Target, an ArsR/SmtB family transcription factor from Paenibacillus: MRTLFHPKIEDIQLTMVFHALSDPTRLDMVRGMLLDPLFNCSARYPNIPKSTRSHHLRILRESGLVLVEPVGTSQSVSIRREELDSRFPGLLDTITNTINPI

Starting binder, a nanobody numbered sequentially along its chain: QVQLVESGGRLVQTGGSLRLSCAASGDTSSIFATGWFRQAPGKEREFVAAISSSGGYSYYADSVAGRFTISRDNAKNTVALQMNSLKPEDTAIYYCAAPLRSSPGNEYDYWGQGTQVTVSS

The predicted pose of the binder on its target:
Amino acid sequence: MRTLFHPKIEDIQLTMVFHALSDPTRLDMVRGMLLDPLFNCSARYPNIPKSTRSHHLRILRESGLVLVEPVGTSQSVSIRREELDSRFPGLLDTITNTINPI
Amino acid sequence: QVQLVESGGRLVQTGGSLRLSCAASGDTSSIFATGWFRQAPGKEREFVAAISSSGGYSYYADSVAGRFTISRDNAKNTVALQMNSLKPEDTAIYYCAAPLRSSPGNEYDYWGQGTQVTVSS
């Protein structure tokens, strides 16, 4: 059984985080995960192909922003909030409190 | 030690509008966001909308996007949900909730008592 790679908290680099957030879909995913406890990627983005959604989640996971865990035959997706707040104080607040221009 | 009190729920006609309010008191600097949830009889509770603590970002469930607007009045420490173009399926008890900054994950820790919204046809 393969385990998914998640960087250790001390190995998370701010440049990797910024790279992961440089895409509007990934930024929206992170915001949704932070604000909606019932967030479901396939339900939220039904018009995005499954392979593309998986690609986005992999980038978020490998940056250290997102934890992906197996739960039975499914996956649980959540923000590594406590670790990220410890390592990068104010980062998640900025992500959720910055107004997106139209 | 945060208390949330909803107000404004009532009976309205289909197509009508209604504004709910959530007043927060206590250690409000400890909350990360304020959200609205709803639960219709016989259904699971569902997320409606949330706004960040500064009011900079709002997030909506697909079922209400374009019809509902969440806003924050930082001077009064209140969060409002403006509900337009109401439909019978919007009938539910609406709960205000808030997650703590210190809590792990994305759990909402504090909940109000709820306010009933009924949309008649």

The site is a largely helical surface of the target. It takes in Asp28, the run from Arg31 to Pro37 and Arg44, along with Arg81, Asp93, Thr96 and Asn97. The nanobody meets it with all three CDR loops and part of its framework.

Every structure and binding outcome here is a computed prediction, not an assay result. Each variant is built on the incumbent, the best design so far, and compared with it. All edits are to the binder.

Q: Binder Tyr59, in CDR2, lies against the target's Gly32, Leu35, Asp36 and Arg44, and hydrogen-bonds to Arg44. Does Tyr59Phe affect predicted binding?

A: It seems to: predicted binding weakens, and the variant cannot be placed reliably on the target. Phenylalanine keeps the ring but lacks the hydroxyl, so the bond to Arg44 probably matters.

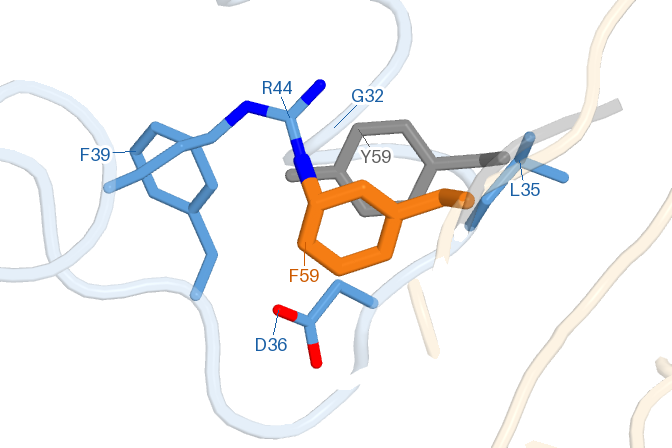
Tyr59Phe, with the old side chain gray, the new one orange, and target residues including Leu35, Asp36 and Arg44 blue. Here and below, any dashes link polar atoms that lie close in one sampled model; the text goes by what most predictions agree on, which may be fewer bonds.

Q: In the binder's CDR3, Arg101 forms a salt bridge with target Asp93, and the Gly105 backbone hydrogen-bonds to target Arg81. Is it correct that Arg101Val with Gly105Leu outperforms the incumbent?

A: No, it is predicted to underperform, and no dependable docked structure emerges. Valine cannot form the salt bridge, and leucine may restrict the loop's shape. Either could be responsible.

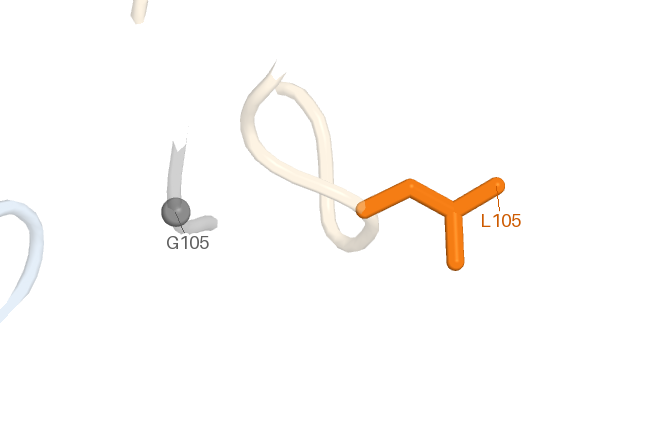
Gly105Leu laid onto the earlier design's pose, with no target residue near enough to draw.

Q: Binder Phe32, in CDR1, rests against target Leu34, Asp93 and Thr96, while Arg101 pairs with Asp93. If the binder carried Phe32Trp and Arg101Gln, would binding get stronger?

A: No, it is expected to weaken, again with an uncertain placement. The larger ring may crowd the site, and glutamine lacks the charge to pair with Asp93. Neither edit is tested alone.

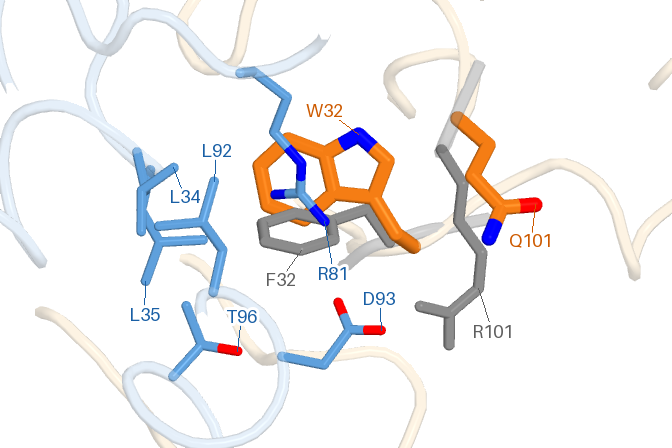
Phe32Trp and Arg101Gln near target Leu34, Arg81, Asp93 and Thr96.

Q: Binder Pro99, in CDR3, has no lasting contact with the target. Is binding lost with Pro99Gln?

A: No, the predicted gain is large, and this variant becomes the incumbent. Gln99 hydrogen-bonds to the target's Leu34 backbone and to Arg81, and binder Asn106 now touches Leu34. Binder residues 100 and 103 give up their backbone bonds to Arg81. An amide can both donate and accept hydrogen bonds, which plausibly suits a spot between a backbone carbonyl and an arginine.

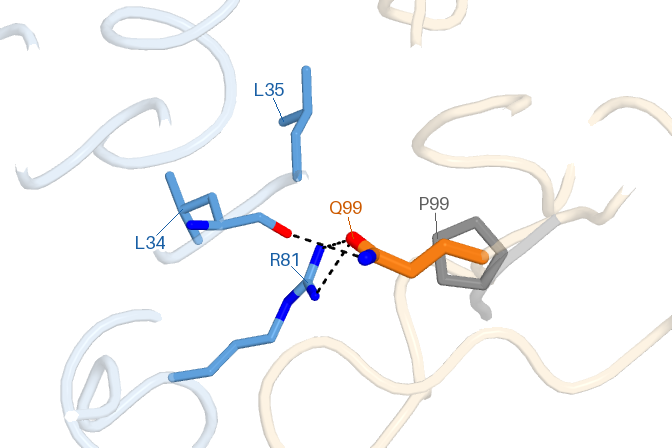
Pro99Gln beside target Leu34, Leu35 and Arg81.

Q: In CDR3, binder Leu100 only grazes target Arg81, and Glu107 stays clear of the target. What happens to affinity with Leu100Pro and Glu107Lys?

A: Predicted affinity rises, and both edits are carried forward. Neither new residue engages the target, although in CDR2 Ser54 now lies against target Asp93 and the Gly55 backbone bonds to target Thr98. Loop stiffening or the change in charge might help, but the contacts give no direct explanation.

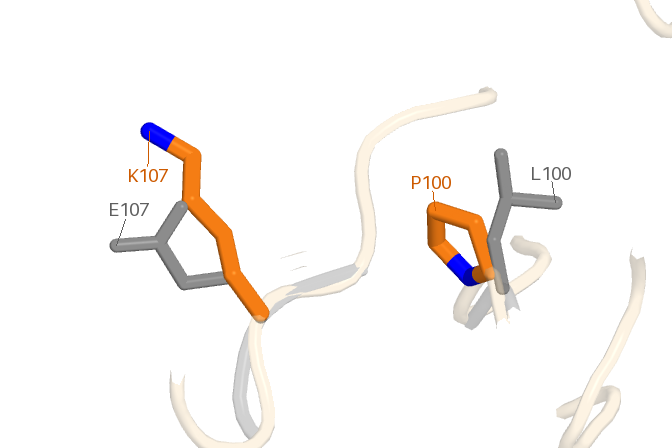
Leu100Pro and Glu107Lys, with no target residue near enough to draw.

Q: Binder Gln99 hydrogen-bonds to the target's Leu34 backbone and Arg81. Does Gln99Met affect binding?

A: It seems to: modelled binding weakens. Met99 only brushes those residues. Binder Gly105 loses its bond to Arg81, and Asn106 turns from target Met33 and Leu34 toward Arg81. Methionine is similar in size to glutamine, so the position appears to need the polar amide rather than simple bulk.

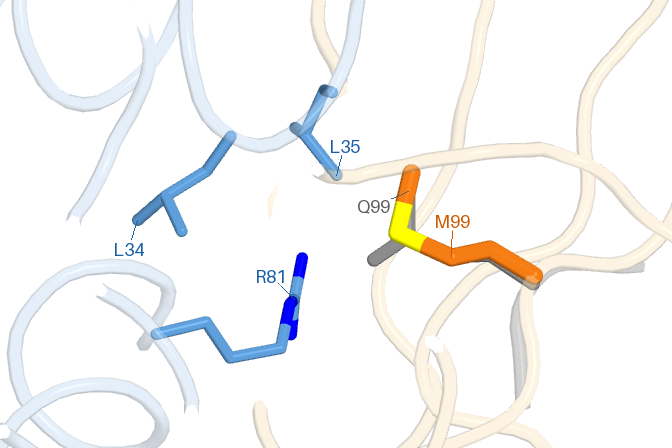
Gln99Met beside target Leu34, Leu35 and Arg81.

Q: In CDR2, the binder's Gly55 backbone bonds to target Thr98, and Tyr57 covers target Arg31, Leu35 and Thr96. Does Gly55Arg with Tyr57Leu outperform the incumbent?

A: No, it underperforms in the prediction. Arg55 keeps the backbone bond and touches target Asn97. Leu57 reaches Arg31, Thr96 and Asn97 but not Leu35, and binder Tyr59 leaves target Asp36. Poorer cover of Leu35 may contribute, though the edits cannot be separated here.

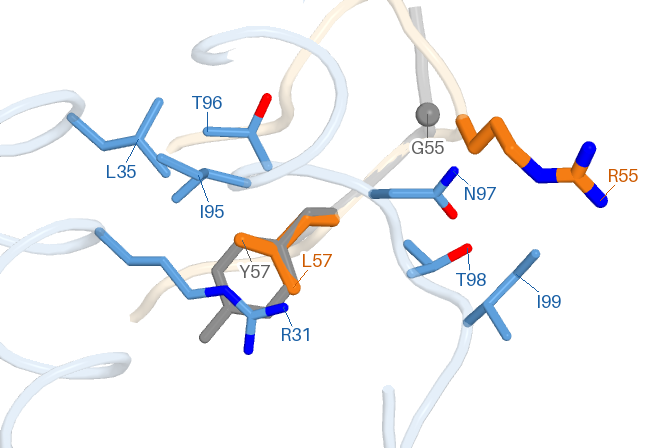
Gly55Arg and Tyr57Leu near target Arg31, Leu35, Thr96, Asn97 and Thr98.

Q: Binder Ser54 sits against target Asp93 and hydrogen-bonds to it. Would Ser54Pro strengthen binding?

A: No, predicted binding would weaken instead. Pro54 lies against target Asn97, and binder Ser52 and Ser53 bond to that residue. The Asp93 bond goes, as do the contacts of binder Ala50 with target Leu35 and Gly55 with Thr98. With the rest of this loop unchanged, the shift seems to cost more than it returns.

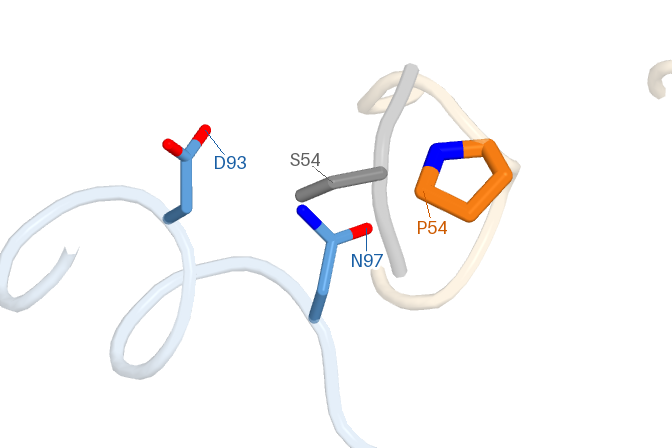
Ser54Pro near target Asp93 and Asn97.

Q: Binder Phe32 now nestles among target Arg81, Leu92, Asp93 and Thr96. Is binding lost with Phe32Arg?

A: Yes, computed binding declines sharply. Arg32 forms salt bridges with target Asp85 and Asp93, but sits close to the like-charged Arg81 and no longer touches Leu92 or Thr96. CDR2 contacts also rearrange. Repulsion and lost nonpolar contact probably outweigh the new ion pairs.

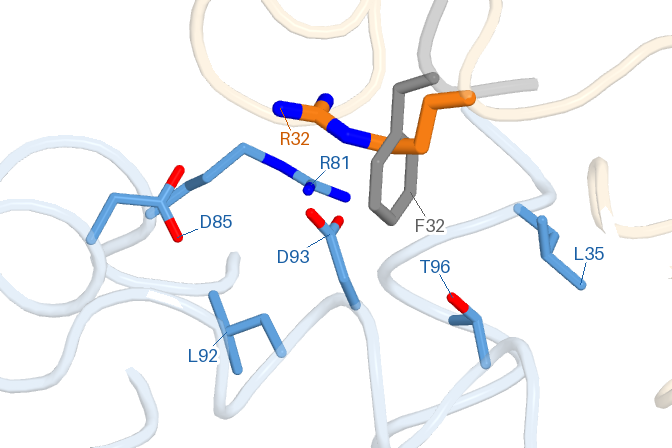
Phe32Arg among target Arg81, Asp85, Leu92, Asp93 and Thr96.

Q: The binder's Gly55 backbone bonds to target Thr98. Tyr108, in CDR3, bonds to the target's Leu35 backbone and leans on Pro37. What happens to affinity with Gly55Ser and Tyr108Thr?

A: Predicted affinity falls steeply. Ser55 bonds to the target's Thr96 backbone and touches Asn97, while Thr108 is out of contact. Binder Ser52 and Asn106 lose their bonds to the backbones of target Thr96 and Met33. Threonine looks too short to replace tyrosine, but Ser55 may share the blame.

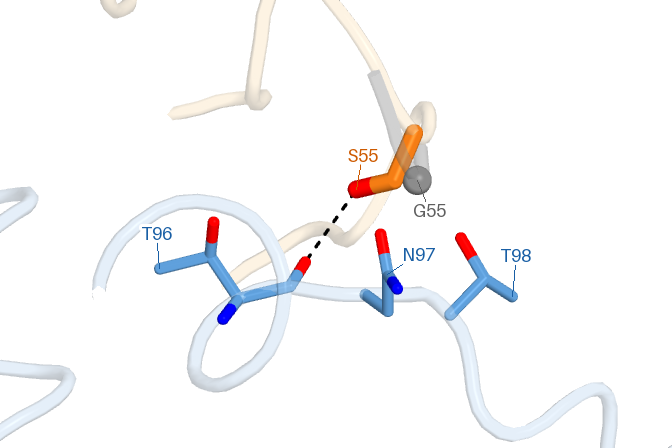
Gly55Ser near target Thr96, Asn97 and Thr98.

Q: Binder Asn106 bonds to the target's Met33 backbone and touches Leu34 and Pro37. Does Asn106Tyr affect binding?

A: It seems to: predicted binding weakens greatly. Tyr106 still touches Leu34 but reaches toward target Ser78 and Ile79. The Met33 bond disappears, along with binder Gly105's bond to target Arg81. The ring probably cannot fit where the small amide does.

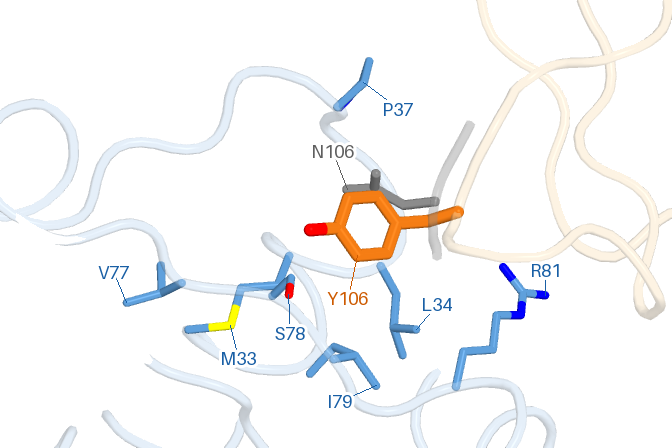
Asn106Tyr near target Met33, Leu34, Pro37, Ser78 and Ile79.

Q: Neither Pro100 nor Asp109 of the binder's CDR3 holds a contact with the target. Does Pro100Gly with Asp109Asn outperform the incumbent?

A: No, it is predicted to underperform. Gly100 just skims target Arg81, and Asn109 remains uninvolved. Farther away, CDR2 trades contacts with target Asp93 and Thr98 for others with Thr96 and Asn97. A floppier CDR3 is one possibility, but the contacts do not settle the cause.

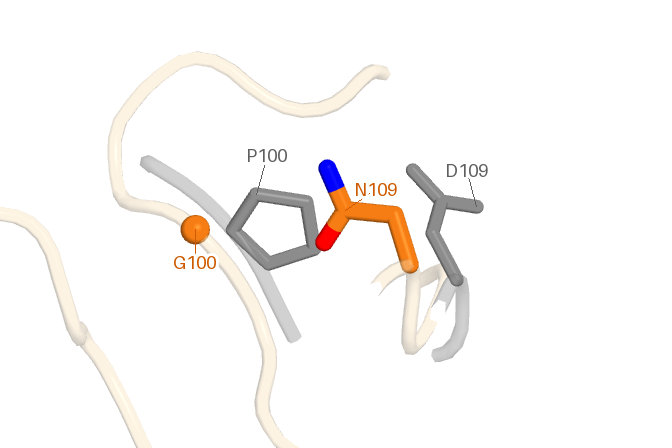
Pro100Gly and Asp109Asn, with no target residue near enough to draw.

Q: Binder Tyr57 covers target Arg31, Leu35 and Thr96. Tyr59 spans target Arg31, Gly32, Leu35 and Asp36, and both touches and bonds to Arg44. Would Tyr57Thr with Tyr59Gln strengthen binding?

A: No, it is expected to weaken. Thr57 gains a backbone-to-backbone bond with Thr96 but leaves Leu35. Gln59 keeps the Arg44 bond but no longer lies against Asp36 or Arg44, and binder Tyr60 loses its backbone bond to Arg44. A hydrogen bond at 59 may be insufficient without the ring, although Thr57 could also contribute.

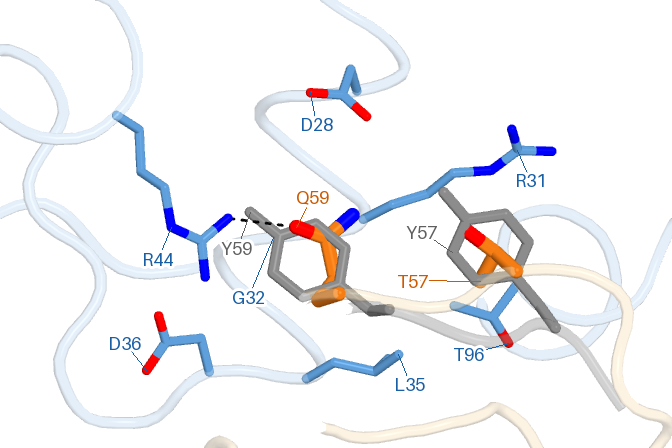
Tyr57Thr and Tyr59Gln near target Arg31, Leu35, Asp36, Arg44 and Thr96.

Q: Binder Pro104, in CDR3, makes only glancing contact with target Glu82. Is binding lost with Pro104Lys?

A: No, predicted binding is preserved, and the incumbent stays. Lys104 forms no lasting contact despite the nearby acid. An opposite charge in the neighborhood does not guarantee a salt bridge.

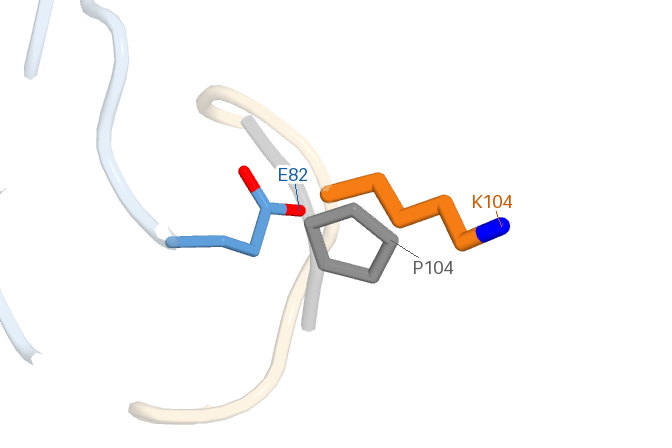
Pro104Lys near target Glu82.

Q: Binder Ser54 bonds to target Asp93, and Tyr57 covers target Arg31, Leu35 and Thr96. What happens to affinity with Ser54Pro and Tyr57Gly together?

A: Predicted affinity rises, and this variant becomes the incumbent. Pro54 hardly touches target Asn97, but Gly57 bonds to it backbone to backbone, and binder Ser52 both bonds to it and lies against it. Tyr59 leaves target Asp36 and now bonds to Asp28, while Phe32 leaves Leu92.

Ser54Pro alone is unfavorable, so the gain depends on Tyr57Gly, by itself or in partnership with the proline. Removing the side chain altogether may let the loop settle against Asn97 in a way that leucine or threonine does not.

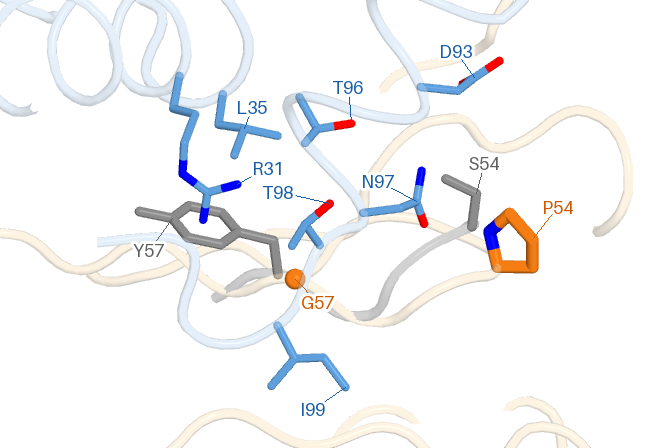
Ser54Pro and Tyr57Gly near target Arg31, Leu35, Asp93, Thr96 and Asn97.

Q: The binder's Gly55 backbone now bonds to target Asn97. Does Gly55Arg affect binding?

A: It doesn't appear to: predicted binding is about the same, and the edit is not kept. Arg55 retains the backbone bond and also lies against Asn97. In this loop, the useful contact seems to need no particular side chain.

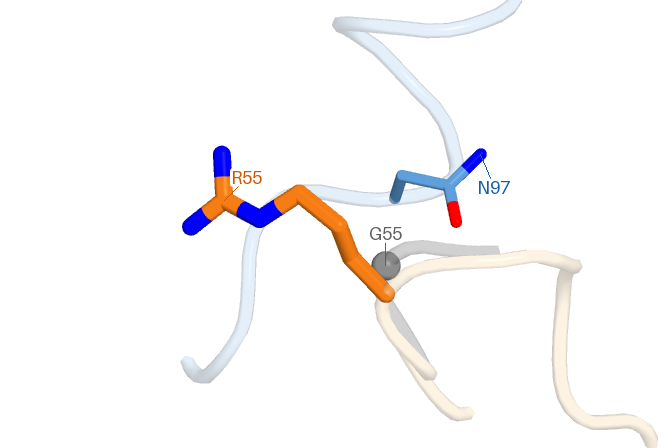
Gly55Arg beside target Asn97.

Q: Binder Tyr59 bonds to target Asp28 and Arg44 and lies along Arg31, Gly32 and Leu35. Asn106 bonds to the target's Met33 backbone and touches Leu34 and Pro37. Does Tyr59Asn with Asn106Trp outperform the incumbent?

A: No, it is predicted to do far worse, with no trustworthy binding arrangement. Asparagine is probably too short at 59 and tryptophan too bulky at 106. Both ideas fit the earlier variants, but their shares are unknown.

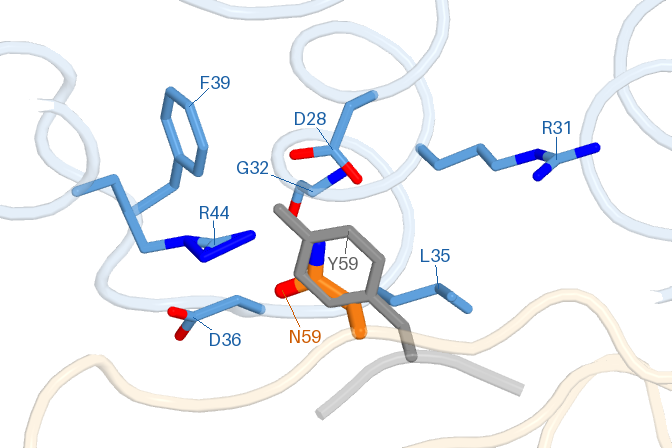
Tyr59Asn near target Asp28, Arg31, Gly32, Leu35 and Arg44.

Q: Binder Asn106 bonds to the target's Met33 backbone, beside Leu34 and Pro37. Would Asn106Asp strengthen binding?

A: No, modelled binding would weaken instead. Asp106 keeps Leu34 and gains a salt bridge with target Arg81, but loses Met33 and Pro37. Binder Gly57 and Tyr59 also lose their bonds to the backbones of target Asn97 and Asp28. Aspartate matches asparagine in size but cannot donate a hydrogen bond to a carbonyl, which likely explains the decline.

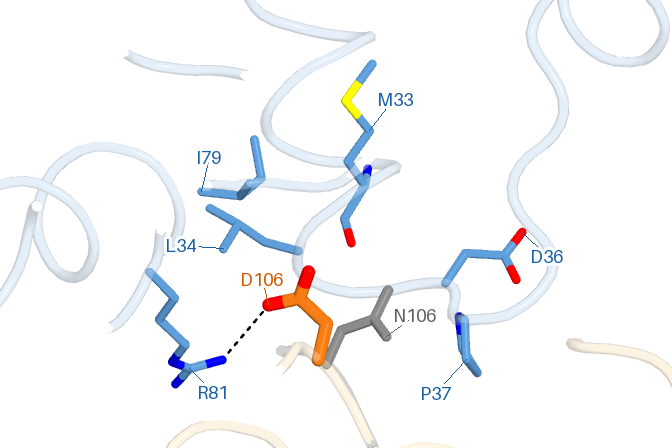
Asn106Asp near target Met33, Leu34, Pro37 and Arg81.

Q: Binder Pro104 still only brushes target Glu82. Is binding lost with Pro104Tyr?

A: No, it is preserved in the prediction, and the incumbent stays. Like lysine, tyrosine finds no stable partner, suggesting that this position lies at the edge of the interface.

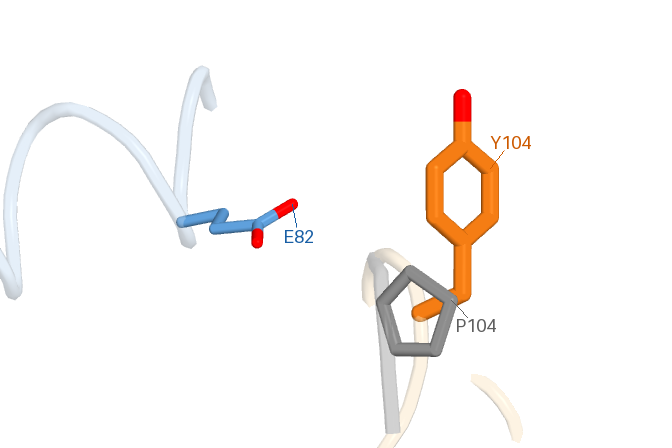
Pro104Tyr near target Glu82.

The best design overall carries Ser54Pro, Tyr57Gly, Pro99Gln, Leu100Pro and Glu107Lys. It is predicted to bind far better than the starting nanobody, and its interface is modelled with confidence.

Final binder: QVQLVESGGRLVQTGGSLRLSCAASGDTSSIFATGWFRQAPGKEREFVAAISSPGGGSYYADSVAGRFTISRDNAKNTVALQMNSLKPEDTAIYYCAAQPRSSPGNKYDYWGQGTQVTVSS

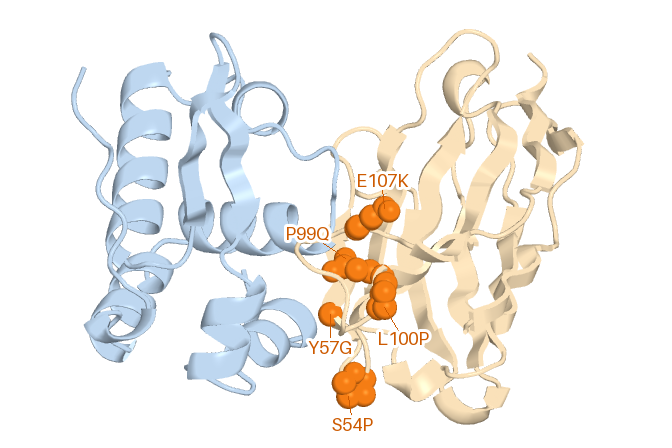
The final complex, with the target pale blue, the binder pale orange and the side chains that differ from the start as orange spheres.

For this target, the predictions favor well-placed hydrogen bonds, many to its backbone. In CDR3 they favor neutral amides: Gln99 between the target's Leu34 backbone and Arg81, and the compact Asn106 at the Met33 backbone. In CDR2 they favor Tyr59, whose ring lies along the target's helix while its hydroxyl reaches Asp28 and Arg44. They also favor Gly57 together with Pro54, in a loop that holds target Asn97 through Ser52 and its own backbone.

Binder Phe32 suits the patch by target Arg81 and Thr96. Arg101, paired with target Asp93, and Tyr108, at target Leu35 and Pro37, look worth keeping, though neither is edited alone. The same caution applies to Pro100 and Lys107. Position 104 tolerates very different side chains, and 55 accepts arginine in the final loop.

The predictions discourage losing the hydroxyl at 59, a nonpolar residue at 99, bulk or negative charge at 106, and arginine at 32. New salt bridges do not appear to repay the loss of a close fit or a backbone hydrogen bond.